Student: Which surface of the target does this binder cover?

Tutor: A mostly helical face and a neighbouring loop on a histidine phosphatase family protein from Hyphomicrobiales. The 81-residue minibinder meets it with helices 1 and 3. All structures and binding outcomes here are computed, not measured.

Student: Here is the target sequence: MAHGPDRILFIRHAEHHSQLGITEDGMPDDQSLNARGWQRAGALIARLAQPANGDAPPDAIYASAITEDGQSRRPQQTVAPLLAFLRARGHVTYCDAYAKTAVDELAEDLMTRKGVVLVAWEHSMIPKIARRLGAKSVPSDWPTDRYDMIWRLDRSDDGWSFEEIDQGLLVGDR

And the starting binder, our first working design: SEEEEKEITKAKFYRFVSKYIVKLFGNLDSPEFKEILKEFKKKLKDYLKKYPDLADEFKAYLSNLFGYFLEELGIDLDDFN

Predicted complex (target, then binder):
């Protein structure tokens, strides 16, 4: 029986402005990514699909579900280009079954995975998910103005190690 | 406003690129691939022609962040000058 993944990568969904968001069909929508957000969604391929430093790409990708009570399309939009790229080159599991607040259920399912897992979620929930997984060293908050970070959890003998990584993808990233 | 219209145009462009990443890589081995690629090239040419004040930004995005997948698909951005 697997004891969970070797690595979990958390990203916030990409950038949005409610008045300037655009759906997959090109219609204005305040639940969708804005221009910079769509730019970031495509750019994640460069960071995560073929890492130059020998890191493995994701074996599984999770994005929060779109529900009547949580209608944000942004997590699924953020990972859609990366998911298509990875599926063209091999197997990757995709799950969009869990509502953004379903922390316990998500964490339990994450622990059934192997390898590298990418989780695209709303920023206020990422610390809660990480702590539910037993990561004790994560910050209490994800900064509200950051769309360009990765929180990396690596499996260790006594739980999870934590690293905060800058994506470094777009002009104006830190 | 003019600023709002420019941002909507950028959002549509970057979404358009993401849409065709999904379509092209989802259909690499399908009979539709060549037609999808032809659609992408045509729409890309239209964007660059219609929005010349944004063309450099759009080309930079494609070349700097996605150059390797454009090469794989056989797309040369110099053909769109």
């Amino acid at each position: 029986m697997a004891h969970g993944p070797d690595r979990i990568l958390f990203i916030r969904h990409a950038e949005h402005h409610s008045q300037l968001g655009i759906t997959e069909d090109g219609m204005p929508d305040d639940q969708s990514l804005n221009a910079r957000g769509w730019q970031r969604a495509g750019a994640l391929i460069a960071r995560l699909a073929q890492p130059a430093n020998g890191d493995a790409p994701p074996d599984a990708i999770y994005a929060s579900a779109i529900t009547e009570d949580g209608q944000s399309r942004r997590p699924q939009q953020t990972v859609a280009p990366l998911l298509a790229f990875l599926r063209a080159r091999g197997h990757v599991t995709y799950c969009d079954a869990y509502a953004k607040t379903a922390v316990d259920e998500l964490a339990e399912d994450l622990m059934t995975r192997k390898g590298v897992v990418l989780v695209a979620w709303e920023h206020s929930m990422i610390p809660k998910i990480a702590r539910r997984l037993g990561a004790k060293s994560v910050p209490s908050d994800w900064p509200t103005d950051r769309y360009d970070m990765i929180w990396r959890l690596d499996r260790s003998d006594d739980g999870w190690s934590f690293e905060e990584i800058d994506q470094g993808l777009l002009v104006g990233d830190r | 406003s003019e600023e709002e219209e420019k941002e909507i145009t950028k959002a549509k462009f970057y979404r358009f690129v993401s849409k065709y990443i999904v379509k092209l890589f989802g259909n690499l081995d399908s009979p539709e691939f060549k037609e999808i690629l032809k659609e992408f090239k045509k729409k890309l040419k239209d964007y660059l022609k219609k929005y010349p004040d944004l063309a450099d930004e759009f080309k930079a995005y494609l070349s700097n962040l996605f150059g390797y997948f454009l090469e794989e698909l056989g797309i040369d951005l110099d053909d769109f000058n």

Would the binder variant Y14I+F25E bind more weakly or more strongly?

Tutor: Far more weakly, by prediction, so we keep the starting design. Binder Y14 lies against target A35, W38 and Q39, and F25 against target A84, F85 and A88. The variant cannot be placed reliably. Removing both rings and putting a charge by a nonpolar patch probably hurts, though the effects cannot be separated.

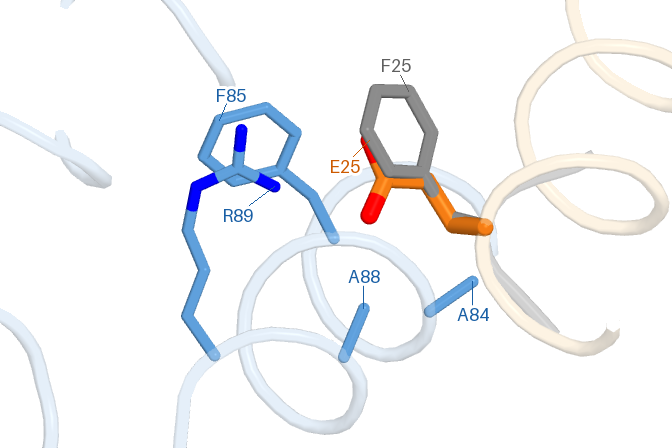
F25E overlaid on the earlier pose near target A84, F85, A88 and R89, with the old side chain gray, the new one orange and target residues blue. Only one of the repeated predictions is pictured each time, with dashes for its possible hydrogen bonds; the text counts only contacts that most of the models share.

Student: Would S18L+F25I be expected to raise or lower binding?

Tutor: Lower it, most likely, so it is dropped. L18 adds target G42 and P81 to serine's contact with W38. I25 keeps target F85 and reaches R89 but leaves A84 and A88. Helix 1 also loses packing elsewhere, suggesting a poorer overall fit.

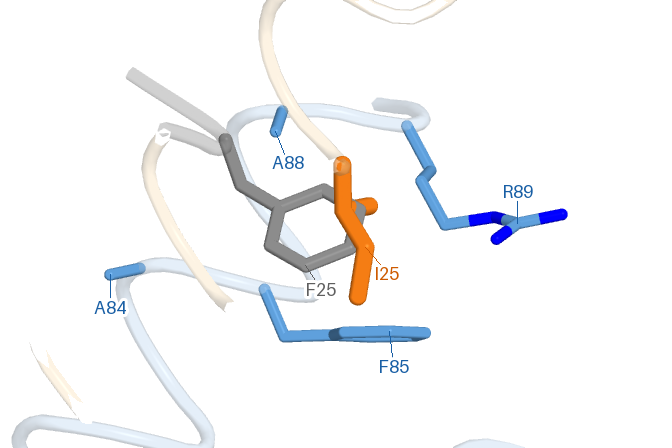
F25I beside target A84, F85, A88 and R89.

Student: Is E7Q+K19M good or bad news for binding?

Tutor: Good news: predicted binding rises greatly, and this becomes the working design. Both old side chains only graze the target. Now Q7 rests on target Q19, and M19 on target E24 and W38, while binder R15 gains target G26. Methionine plausibly suits the tryptophan ring better than charged lysine, but the credit belongs to the pair.

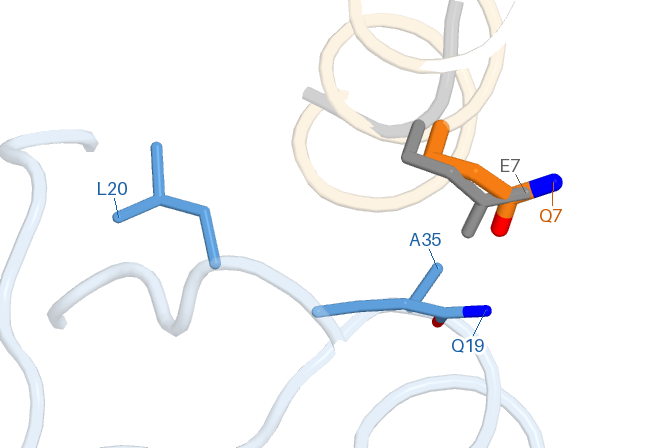
E7Q beside target Q19, L20 and A35.

Student: Does L65I+F69L improve binding, or is it a liability?

Tutor: It improves modelled binding, and both mutations carry forward. On helix 3, I65 keeps target A43 and adds L169. L69 keeps target Q50 but gives up F85, and binder Q7 leaves target Q19. Isoleucine's branching may fit this nonpolar spot better.

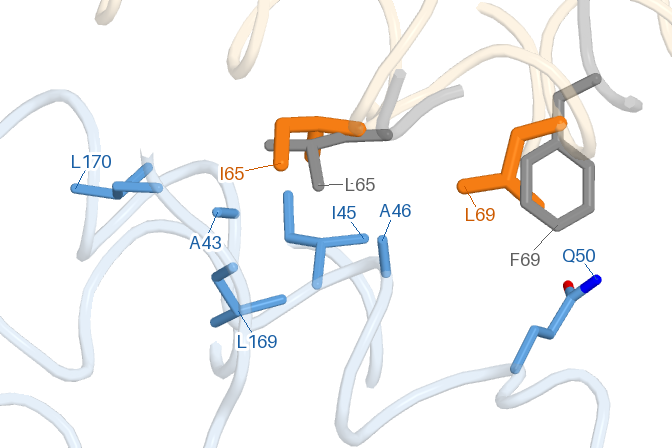
L65I+F69L, with the old binder overlaid on the new pose, near target A43, Q50 and L169.

Student: Up, down or flat: binding after A11V+K12T?

Tutor: Down, in the prediction, so neither stays. V11 retains target I22 and A35 but trades W38 for N34. T12 loses lysine's faint touch on target D25 and G26. Both new residues are beta-branched, which can strain a helix, but the contacts give no clear cause.

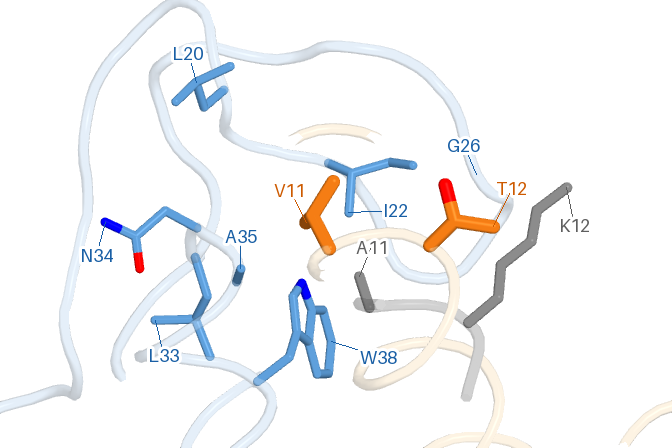
A11V+K12T beside target I22, G26, N34, A35 and W38.

Student: Would S18L+F66R bind more weakly than the working design, or more strongly?

Tutor: Probably neither; they are predicted to be roughly equal, and the working design stays. L18 spreads from target P81 onto W38 and G42, while R66 loses phenylalanine's glancing contacts. Binder Y14 gains a hydrogen bond to target Q39 but comes off A35 and W38. Gains and losses may cancel.

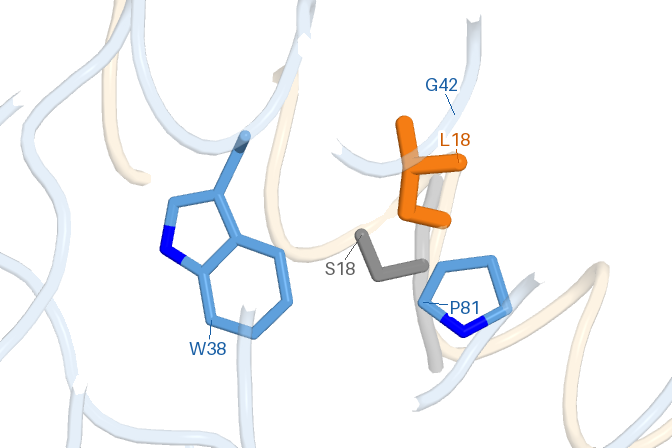
S18L, with the old binder overlaid on the new pose, near target W38, G42 and P81.

Student: Should A11L+F66I raise or lower binding?

Tutor: Neither; expected binding is about unchanged, so the pair is left behind. L11 adds target L20, G21 and N34 but loses W38, and binder I8 loses target L20. I66, like the ring before it, only skims the surface. Touching more residues need not mean fitting better.

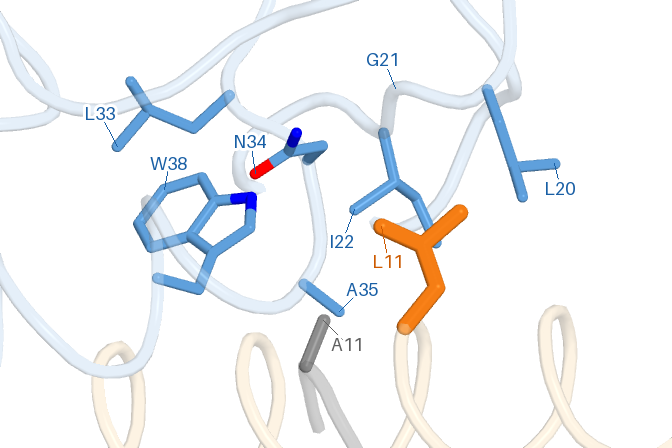
A11L beside target L20, G21, I22, N34, A35 and W38.

Student: What is the news for binding with A11I+K12L?

Tutor: Neutral, as modelled, and neither is kept. I11 holds target I22, A35 and W38 and adds N34, while L12 finds no lasting contact. Position 11 apparently has room without rewarding bulk. Isoleucine is also beta-branched, so branching there cannot alone explain the valine variant.

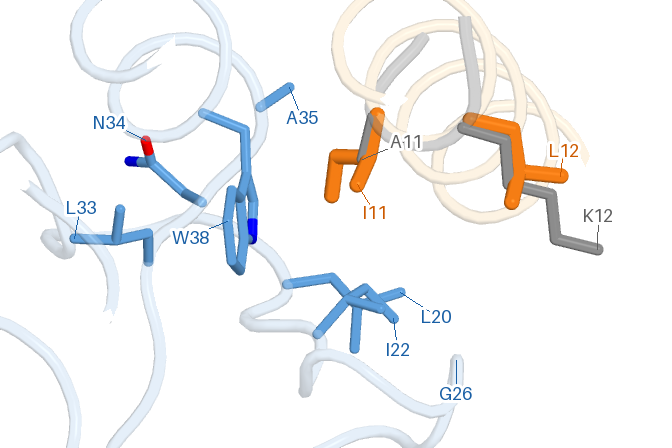
A11I+K12L beside target I22, G26, N34, A35 and W38.

Student: Is K12R+I65M an improvement or a liability?

Tutor: Neither, by prediction, so the working design stands. R12 lies on target I22 and hydrogen-bonds to the G26 backbone, but binder R15 loses its bond to the target's E24 backbone. M65 keeps target A43 and lets go of L169. It looks like an even trade.

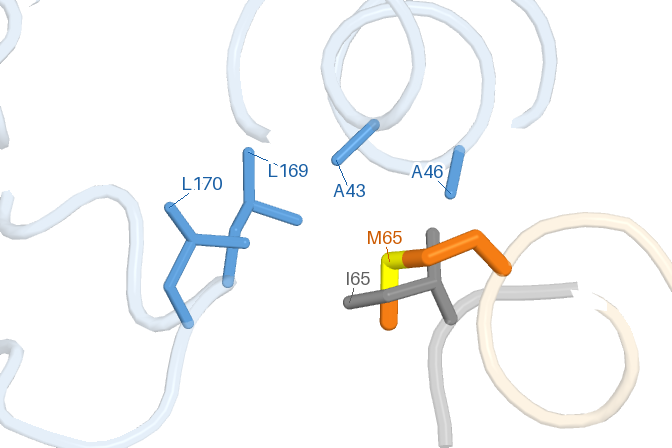
I65M beside target A43, A46, L169 and L170.

Student: After K10F+F66A, is binding up, down or flat?

Tutor: Predicted binding is far down, and the pair is discarded. Position 10 just brushes target A35 either way. A66 loses light contact with target G42, A43, I45 and A46, and binder Y61 loses its hydrogen bond to the target's Q39 backbone. Variants with arginine or isoleucine at 66 hold up, so perhaps bulk there supports the helix, though F10 could also be responsible.

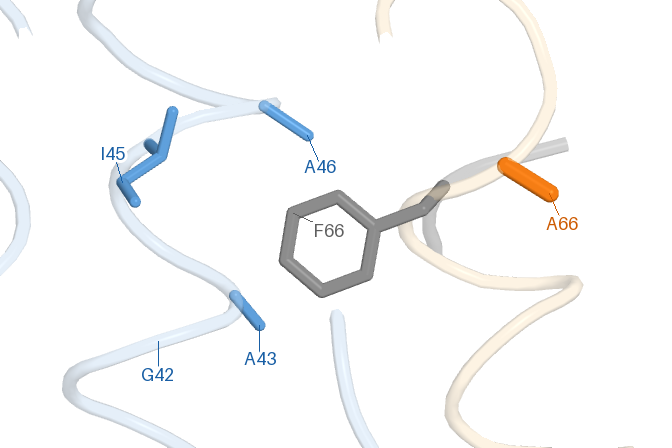
F66A beside target G42, A43, I45 and A46.

Student: Would S18T+Y61F make binding weaker or stronger?

Tutor: Weaker, the prediction says, so we pass over it. T18 keeps target P81 and adds G42. F61 still leans on target Q39 but, lacking tyrosine's hydroxyl, loses the hydrogen bonds to the Q39 and A43 backbone. That is a plausible cause, although binder I8 also slips off target L20.

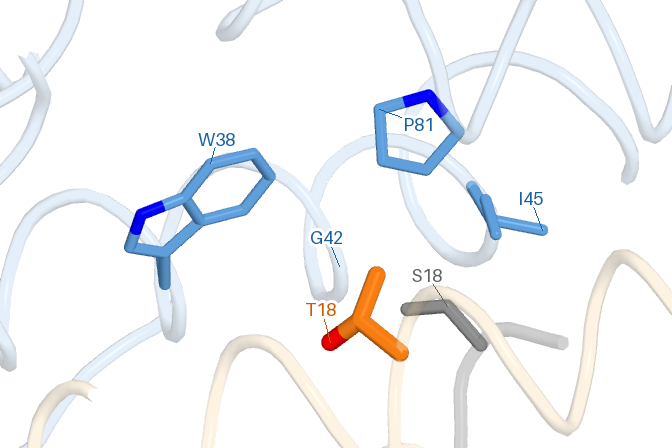
S18T beside target W38, G42, I45 and P81.

Student: Would you expect Y14A+Y61F to raise or lower binding?

Tutor: Lower it sharply, as modelled, so it is dropped too. No dependable pose emerges. Alanine removes the ring covering target A35, W38 and Q39, and position 61 again loses its hydroxyl. Both variants that replace Y14 lack a reliable pose, suggesting an anchor, though neither changes it alone.

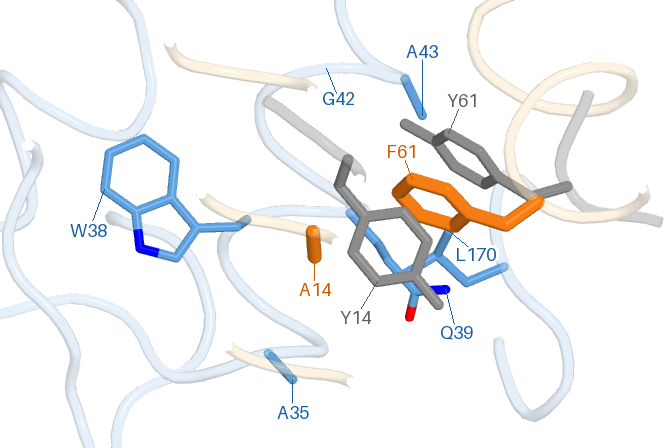
Y14A+Y61F beside target A35, W38, Q39 and A43.

Student: Is R15I+L69M good or bad news?

Tutor: Good news: computed binding rises, and this becomes the working design. I15 gives up arginine's hydrogen bond to the target's E24 backbone yet still sits against E24 and W38. M69 moves from target Q50 to A46 and F85. Nonpolar packing at either site may outweigh the lost bond.

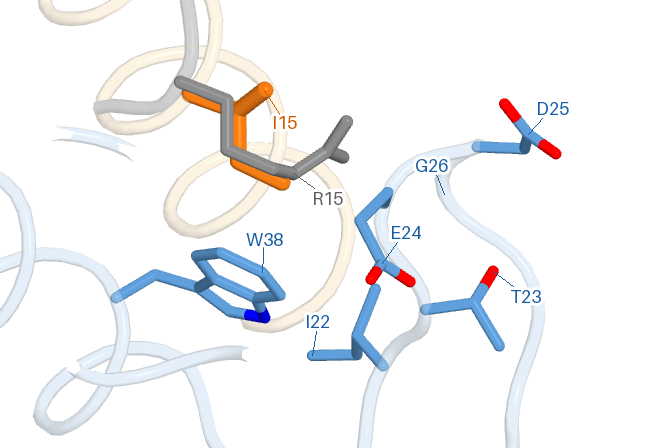
R15I beside the target loop from I22 to G26 and target W38.

Student: Does S18L+I21Y help binding, or hinder it?

Tutor: It is a large predicted liability and is not kept. L18 adds target G42 to P81, while Y21 keeps target F85 but loses I45. Hydrogen bonds from binder F25 to target R89 and from binder Y61 to target A43 vanish too. The two larger side chains may wedge the surfaces apart.

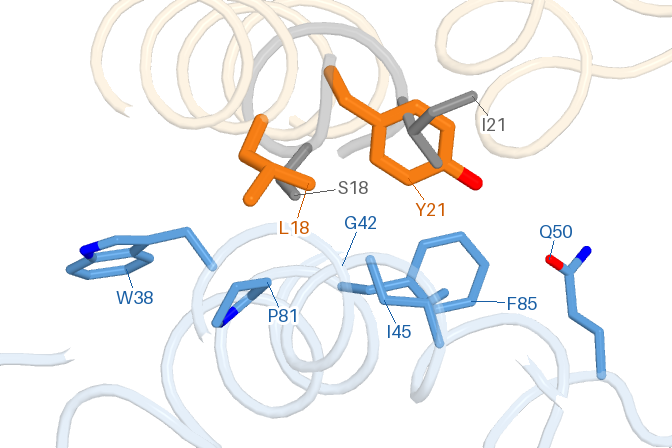
S18L+I21Y beside target G42, I45, P81 and F85.

Student: Up, down or flat with Y61V+M69Y?

Tutor: Down, by prediction, so the working design stays. V61 touches target Q39 but loses the backbone hydrogen bonds to Q39 and A43. Y69 leaves target F85, lies against I45 and A46, and bonds to the I45 backbone, while binder I21 and F66 lose that residue. The new bond apparently cannot repay the losses.

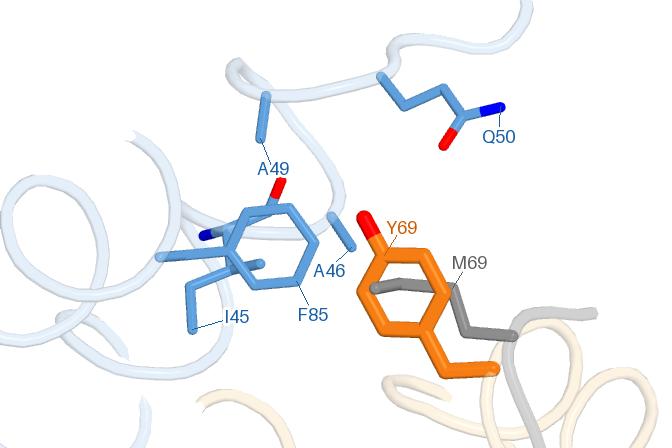
M69Y beside target I45, A46, A49, Q50 and F85.

Student: Which design comes out best overall?

Tutor: The one carrying E7Q+R15I+K19M+L65I+F69M, with position 69 changed by way of leucine. It is predicted to bind far better than the start, with a confidently modelled interface. Its sequence is: SEEEEKQITKAKFYIFVSMYIVKLFGNLDSPEFKEILKEFKKKLKDYLKKYPDLADEFKAYLSNIFGYMLEELGIDLDDFN

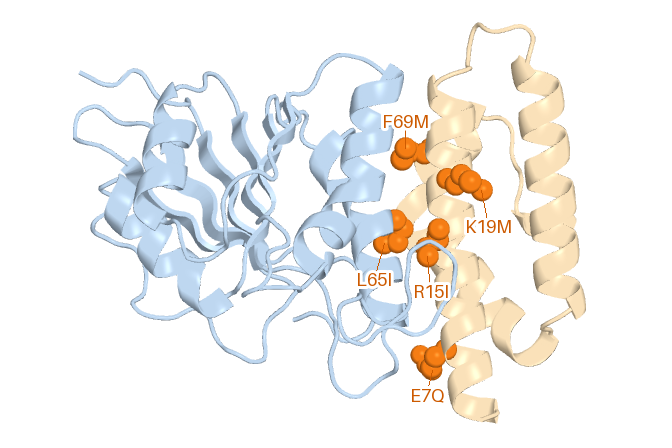
The final complex, with the target pale blue, the binder pale orange and side chains that differ from the start as orange spheres.

Student: So what does this target want from a binder?

Tutor: The predictions favor a largely nonpolar face with a few backbone hydrogen bonds, though paired mutations make each residue's role an inference. On helix 1, they favor tyrosine at 14 over target A35, W38 and Q39, isoleucine at 21 against target I45 and F85, and phenylalanine at 25 by target F85 and R89. Hydrophobic side chains at 15 and 19 seem to suit the area around target W38, with neutral glutamine at 7 by target Q19. Small residues suffice at 11 and 18.

On helix 3, they favor tyrosine at 61, bonding to the target's Q39 and A43 backbone, isoleucine at 65 against target A43 and L169, some bulk at 66, and methionine at 69 reaching target A46 and F85. They disfavor variants that remove the rings at 14 or 25, lose the hydroxyl at 61, or enlarge 18 and 21 together.